# Stepwise mutation of a nanobody against a PqqD family chaperone

The target is a lasso peptide biosynthesis PqqD family chaperone from Pseudonocardiaceae.

Target sequence: MRLREDVSAVETDGGGVVLDGRAGTYWQLNNSGWLALNAVLQSGQDVAAATLVARYSVAYDKAIADVRSLIDRLFEAELVLR

Starting nanobody, numbered sequentially along the chain: QVQLQESGGGLVQAGGSLRLSCAKSGRTYDDDTLGWFRQAPGKEREFVAAIKEIGGRPNYADSVKGRFTILRDKGMNTAYLQMNSLEPEDTAVYYCAAIQFPRNTNRFLLFWGQGTQVTVSS

Modelled complex:
Amino acid sequence: MRLREDVSAVETDGGGVVLDGRAGTYWQLNNSGWLALNAVLQSGQDVAAATLVARYSVAYDKAIADVRSLIDRLFEAELVLR
Amino acid sequence: QVQLQESGGGLVQAGGSLRLSCAKSGRTYDDDTLGWFRQAPGKEREFVAAIKEIGGRPNYADSVKGRFTILRDKGMNTAYLQMNSLEPEDTAVYYCAAIQFPRNTNRFLLFWGQGTQVTVSS
Repeated sequence: MRLREDVSAVETDGGGVVLDGRAGTYWQLNNSGWLALNAVLQSGQDVAAATLVARYSVAYDKAIADVRSLIDRLFEAELVLR
Repeated sequence: QVQLQESGGGLVQAGGSLRLSCAKSGRTYDDDTLGWFRQAPGKEREFVAAIKEIGGRPNYADSVKGRFTILRDKGMNTAYLQMNSLEPEDTAVYYCAAIQFPRNTNRFLLFWGQGTQVTVSS
């Protein structure tokens, strides 16, 4: 899974922003969402969930559910490929 | 740079027990997390358990809760996975992982061991 060519991801003080250059829209992410996005793009969903567990002391079941929801939303918004 | 060395894998009958070890060496940032992932043939690598250096709370995948226990040694160089009540579905290569968070970034570092085979026969 990777970002669409004309999608940009930019870190901010409170997390990050995903800009859809084709649609001219944006998505704001808090710190945990930003970490999850980058971990999914780099290493896949199970690592992303484990990274959230490591950083925020959340239960793995909650983390993996949140990561899967993020992935579903990215596909629904057509921000990612594959 | 971090190196991870797993040991303790092998063949065991269903209902049996094994204890895996992961020795970490090399430089670390503040707080790191050691954990275990596993990969069965034809499946994706999945999370098993993790424990932080500070705060020490273990975290487990649902499939292993109550049967597996992750422990971290007081020197914090070694993590253990005690696996009890083993089932054939636990058969996999088990990988140790280290997750670290460098200061002044929102990035993480990920390190893997080479893996140790666990085979559970019925």

Every structure here is a computed model, and every binding outcome is a prediction drawn from those models rather than a measurement.

## Step 1: F108D

The F108D variant is predicted to bind far less avidly than the parent, here the starting nanobody. In CDR3, F108 lies against target A39, Q42 and T51, whereas the aspartate variant cannot be placed reliably on the target. A short carboxylate is probably a poor substitute for a ring on this uncharged helical surface. The parent stays.

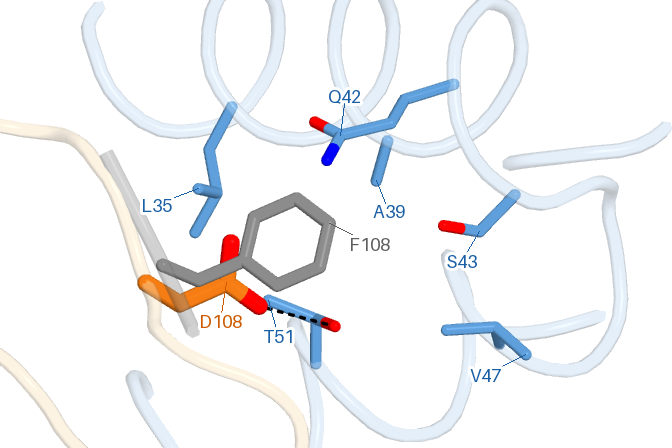
F108D near target A39, Q42 and T51, with the old side chain in gray, the new one in orange and target residues in blue. Each close-up shows one of several predicted models, with close polar atoms joined by dashes; the text follows the consensus of the predictions, so the two can differ.

## Step 2: L110S

With L110S, the prediction is a much weaker hit than the parent. CDR3 residue L110 rests on target V47, and with serine there is no dependable model of the complex. Losing hydrophobic cover for the valine is a plausible cause, and leucine is kept.

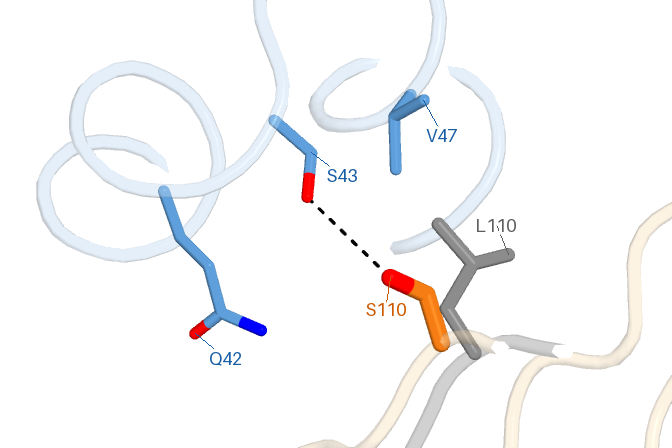
L110S beside target Q42, S43 and V47.

## Step 3: K52W/F101D

Swap in K52W/F101D and the predicted binding ends up far weaker. In the parent, CDR2 residue K52 touches target A54 and hydrogen bonds to its backbone, while CDR3 residue F101 covers target T51, A54 and R55. The variant has no convincing bound arrangement. Either the bulky tryptophan or the charged aspartate could be responsible, and both are dropped.

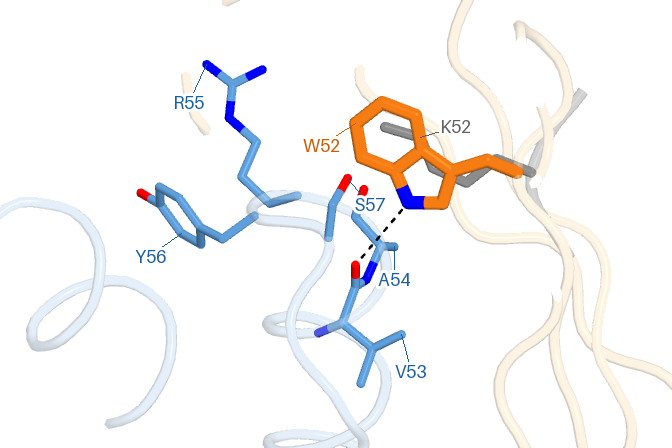
K52W next to target V53, A54 and R55.

## Step 4: F101H

F101H is predicted to hurt binding. Histidine keeps the phenylalanine's contacts with target T51, A54 and R55, reaches L35 and hydrogen bonds to the T51 backbone. Elsewhere, binder N106 gains a hydrogen bond to target N31 and binder R107 a salt bridge to target E11, but N106 fits less closely against E11 and binder L110 slips off target V47.

The extra polar contacts do not bring a better result, perhaps because this patch prefers a more hydrophobic ring. F101 stays.

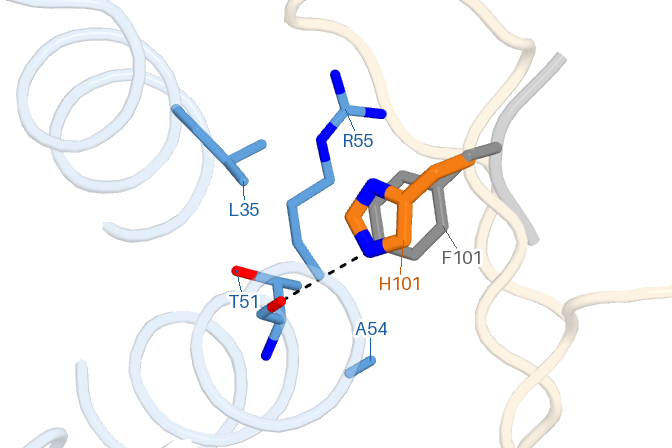
F101H among target L35, T51, A54 and R55.

## Step 5: F108Y

The F108Y variant is predicted to bind more avidly than the parent. The ring still sits on target A39 and T51, trades its Q42 contact for L35, and now hydrogen bonds to S43. Binder R107 also forms a salt bridge with target E11.

Unlike aspartate, tyrosine preserves the aromatic surface while offering a hydroxyl to the polar edge of the patch, which may explain the gain. This variant becomes the parent.

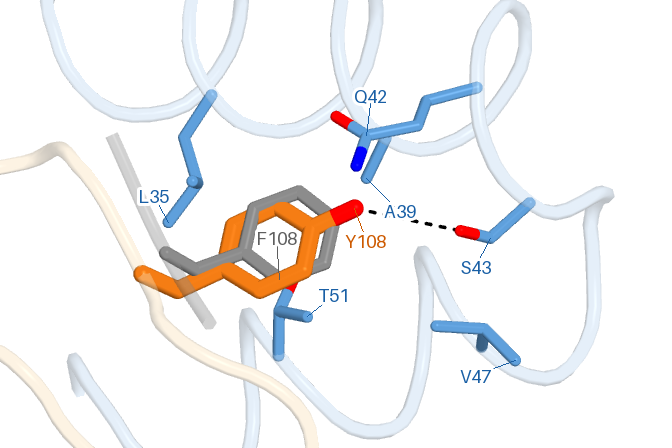
F108Y with target L35, A39, Q42, S43 and T51.

## Step 6: T105S/N106R

T105S/N106R comes out as a stronger predicted hit than the parent. Both positions are in CDR3, and residue 105 only grazes target R55 before and after. N106 hydrogen bonds to target N31. R106 keeps that bond, lies along target E11, forms a salt bridge with it, and hydrogen bonds to the backbone of T12 and G15. Meanwhile, binder N59 loses contact with target V53, and binder Y108 loses its bond to target S43.

Arginine's reach and positive charge look well suited to an acidic residue beside exposed loop backbone, but this step cannot divide the credit between the mutations. Both carry forward.

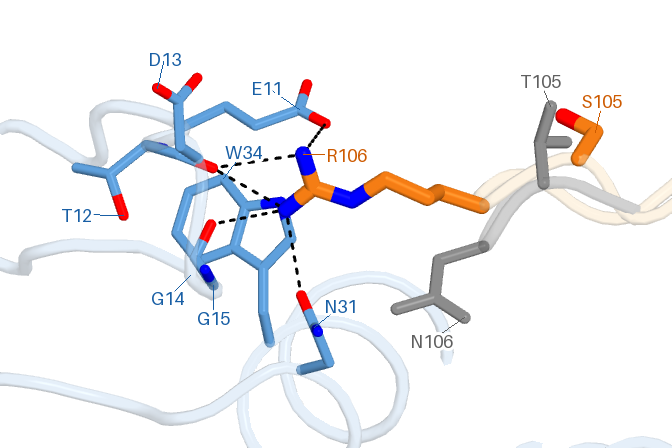
T105S/N106R in a close-up with target E11, T12, G15 and N31.

## Step 7: N59F

Swap in N59F and the nanobody ends up a much weaker binder in the prediction. CDR2 residue N59 sits against target A59 and Y60 and hydrogen bonds to the Y60 backbone. Phenylalanine cannot make that bond and contacts target V53, S57 and V58 instead. Binder F47 also loses side-chain contact with target D46, and binder N104 loses its hydrogen bonds to target R55.

This loop seems to need a compact polar partner. The parent is unchanged.

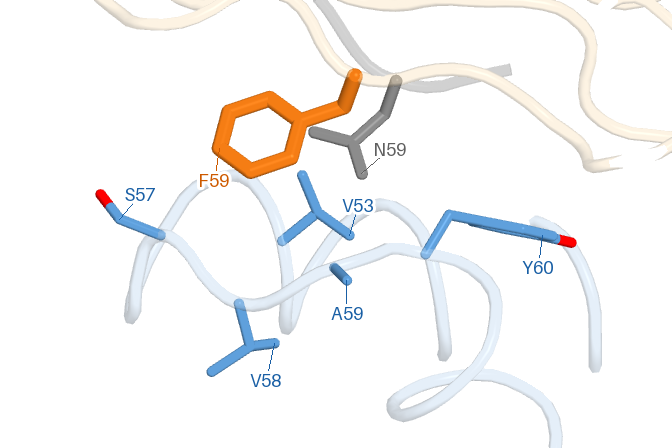
N59F along target V53, S57, V58, A59 and Y60.

## Step 8: D31N

In the model, D31N neither helps nor hurts binding. The binder's D31, in CDR1, forms a salt bridge with target R55, while the neutral asparagine makes no lasting contact. The bridge apparently adds little, as often happens when water competes for the charges. The parent keeps D31.

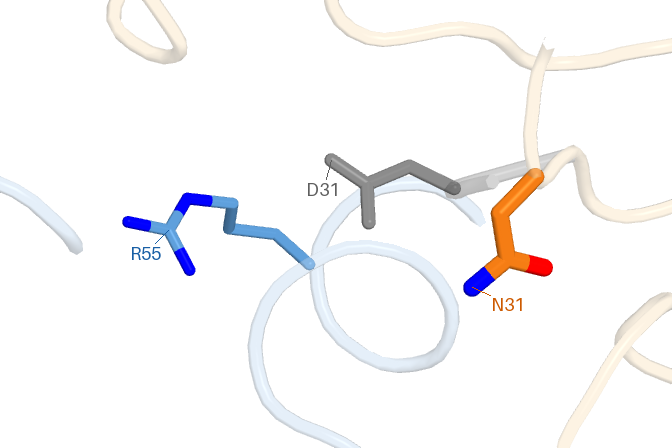
D31N near target R55.

## Step 9: I99P/F101K

The I99P/F101K variant is expected to bind far less avidly than the parent. In CDR3, I99 covers target A50, T51 and A54, and F101 covers L35, A54 and R55. The variant's position on the target is uncertain. Proline could distort the loop, and lysine puts a positive charge near target R55, so either might be at fault. Neither is kept.

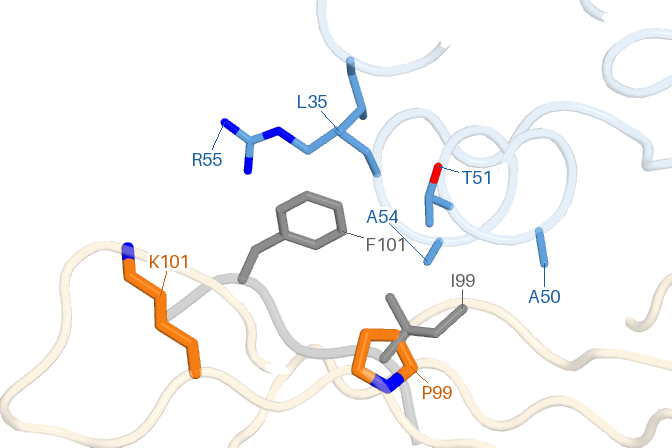
I99P/F101K laid onto the parent's pose, with target L35, A50, T51, A54 and R55.

## Step 10: N104Q/Y108M

N104Q/Y108M is predicted to be a much weaker hit than the parent. CDR3 residue N104 hydrogen bonds to target R55, including through the backbone, and the longer glutamine keeps no consistent contact. Y108, which in this parent hydrogen bonds to target Q42, spans L35, A39 and T51, but methionine retains only T51. Binder I99 also loses contact with target T51.

Both positions give up interactions, so the blame cannot be assigned to one. The parent stays.

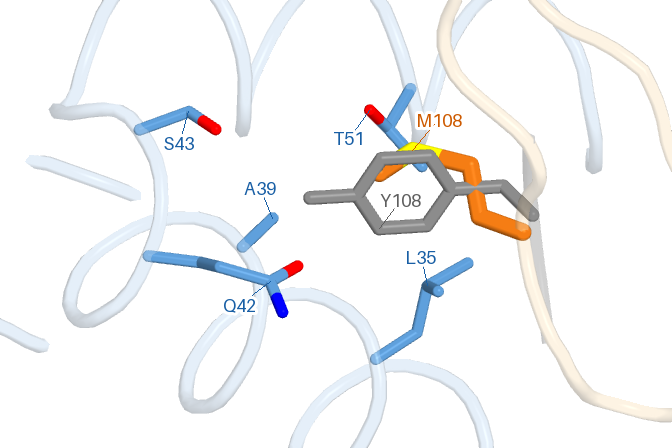
Y108M with target L35, A39, Q42 and T51.

## Step 11: T33S/S105T

Swap in T33S/S105T and the expected binding falls sharply. CDR1 residue 33 touches target A54 as either threonine or serine, while residue 105 loses its faint contact with target R55. Binder F101 comes off target L35, and binder N104 loses its hydrogen bonds to target R55. New contacts, from binder N59 to target V53, R106 to the target D13 backbone and Y108 to target S43, do not compensate.

Each mutation changes just a methyl group, so the size of the drop may reflect a shift in how the loops sit. Both are discarded.

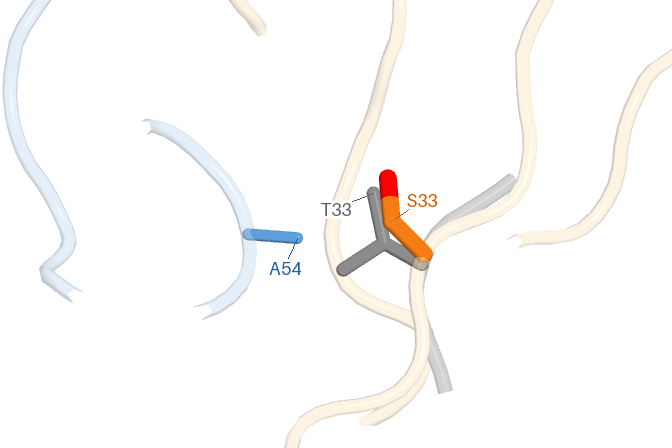
T33S beside target A54.

## Step 12: L110S

On the current parent, L110S is predicted to hurt binding severely. L110 now only brushes target S43 and V47, yet the serine variant again gives no trustworthy complex. Such light contact does not explain the loss, and the leucine may also support the shape of CDR3. It is retained.

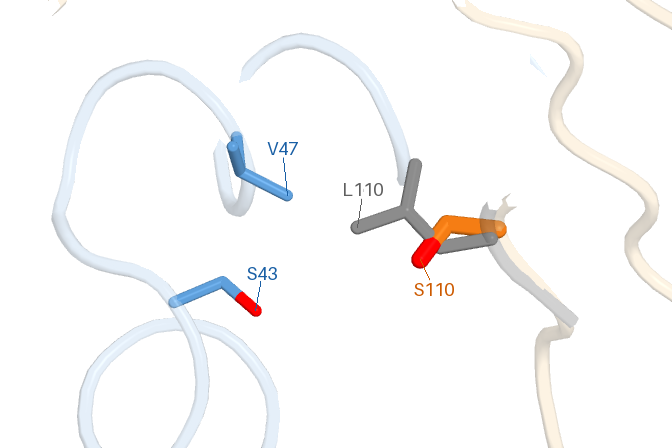
L110S laid onto the parent's pose, near target S43 and V47.

## Step 13: Y108F/L110P

The Y108F/L110P variant is predicted to bind far less avidly than the parent. Y108F removes the hydroxyl that bonds to target Q42, and L110P replaces the leucine near target S43 and V47. The complex can no longer be modeled with confidence.

Phenylalanine at 108 is compatible with a bound model in the starting design, so the backbone-constraining proline is the likelier culprit, though it is not tested alone. Neither carries forward.

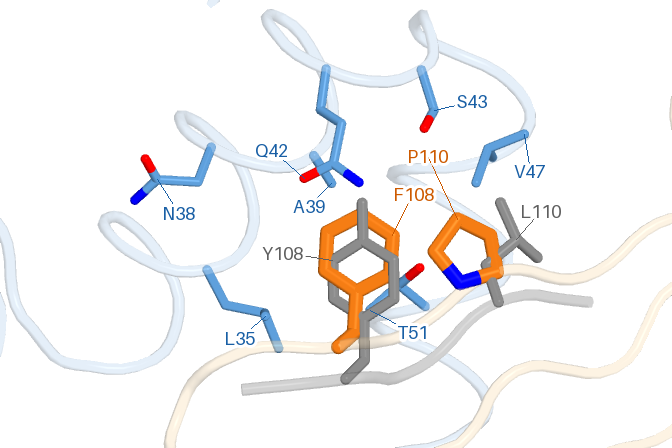
Y108F/L110P facing target L35, A39, Q42, S43, V47 and T51.

## Step 14: D31N/E53R

With D31N/E53R, the prediction is a stronger hit than the parent. Binder residue 31 exchanges its salt bridge to target R55 for a hydrogen bond to the target A54 backbone. Residue 53, in CDR2, has no persistent target contact as either glutamate or arginine.

D31N alone made no clear difference on this same parent, so the gain appears to need E53R, by itself or in combination. Direct contacts do not explain its role. It may alter the loop, or make the binder's charge more favorable toward an acidic target. The double mutant becomes the parent.

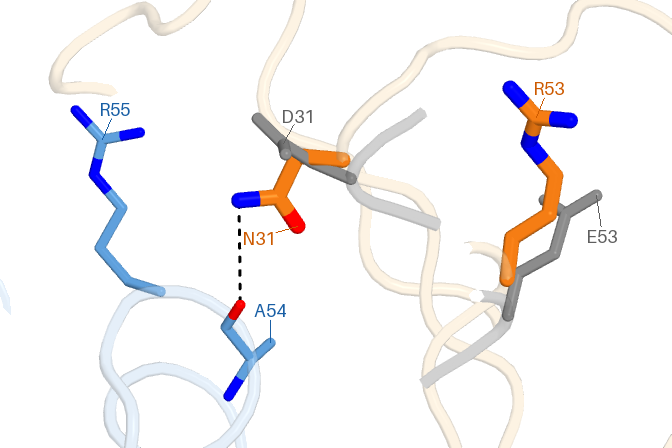
D31N/E53R with target A54 and R55.

## Step 15: T33R/R106E

Swap in T33R/R106E and the result is a far weaker predicted binder. In the parent, T33 sits against target A54, and R106 engages target E11, T12, G15 and N31. No reliable bound pose emerges for the variant. Glutamate at 106 would be expected to repel target E11, and arginine at 33 may crowd the helix, but the effects cannot be separated. The parent stays.

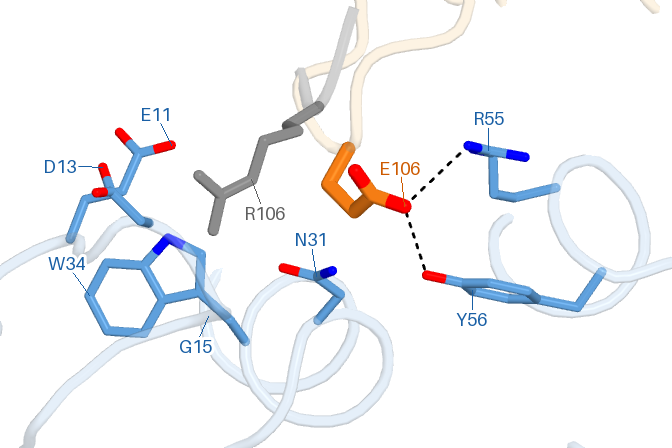
R106E near target E11, D13, G15 and N31.

## Step 16: S105T

S105T is predicted to hurt binding. Serine and threonine both just skim target R55, and the differences appear elsewhere. Binder N31 loses its hydrogen bond to the target A54 backbone, binder N104 loses its backbone bond to target R55, and binder R106 switches from the backbone of target G15 to that of D13.

The branched side chain may nudge CDR3 out of its preferred shape. That hints that position 105 also contributed in steps 6 and 11, although the parents differ. Serine is kept.

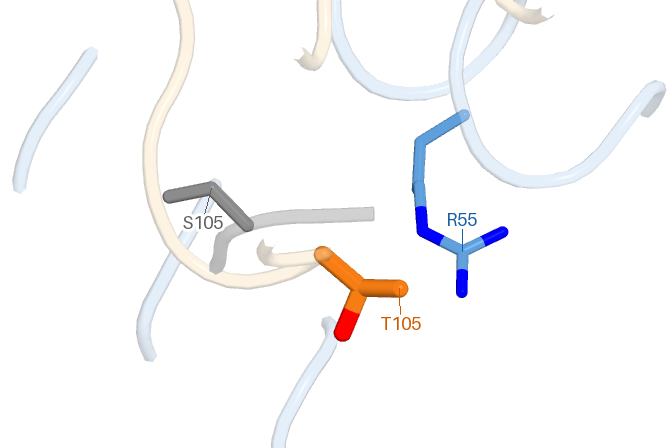
S105T beside target R55.

## Step 17: N59W

The N59W variant is expected to bind far less avidly than the parent. N59 contacts target V53, A59 and Y60 and hydrogen bonds to the Y60 backbone, while the tryptophan variant has no well-defined placement. As with phenylalanine, a large ring seems unable to stand in for the small amide. N59 stays.

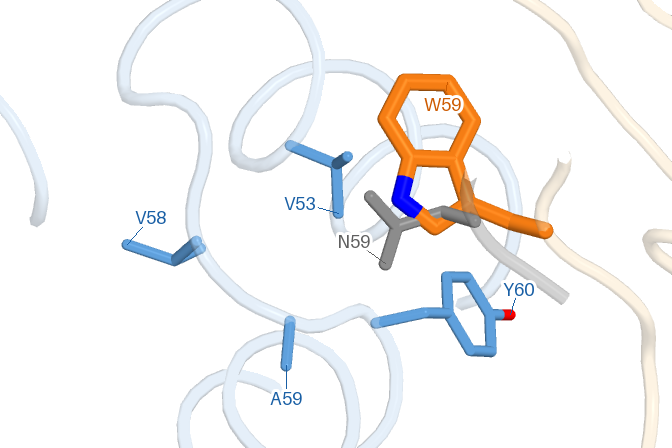
N59W with target V53, V58, A59 and Y60.

## The resulting design and what the target favors

The best design is the step 14 variant, which carries D31N/E53R/T105S/N106R/F108Y. Its interface is modeled with confidence, and it is predicted to bind far better than the starting nanobody.

Final sequence: QVQLQESGGGLVQAGGSLRLSCAKSGRTYDNDTLGWFRQAPGKEREFVAAIKRIGGRPNYADSVKGRFTILRDKGMNTAYLQMNSLEPEDTAVYYCAAIQFPRNSRRYLLFWGQGTQVTVSS

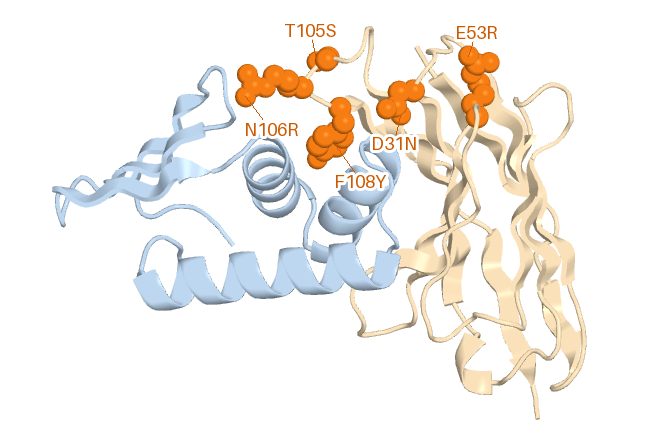
The whole final complex, with the target in pale blue, the binder in pale orange and the side chains that differ from the start as orange spheres.

The predictions favor hydrophobic cover over the target's helical surface at L35, A39, A50, T51 and A54, supplied by binder I99, F101 and Y108. Phenylalanine does better than histidine at 101, and tyrosine does best at 108, where it can reach target Q42 or S43. Leucine is favored at 110 despite its light contact. Framework residues F37, F47 and W112 extend the interface over target D46, V47, A50 and Y60, and binder K65 pairs with target D61, but none of these is varied.

Around that core, the models favor well-placed polar groups. Binder R106 and R107 pair with target E11, and R106 also bonds to the neighboring loop backbone. Binder N59 bonds to the backbone of target Y60, binder N31 and K52 to that of A54, and binder N104 to target R55. Serine is preferred over threonine at 105, and arginine at 53 is favored in combination with binder N31.

The clearest things to avoid are aspartate at 108, serine at 110 and large aromatics at 59. Charges at 101, prolines at 99 or 110, tryptophan at 52, changes at 33 or 104, methionine at 108 and glutamate at 106 also appear in designs predicted to bind much worse, but only in pairs, so the case against each is less certain.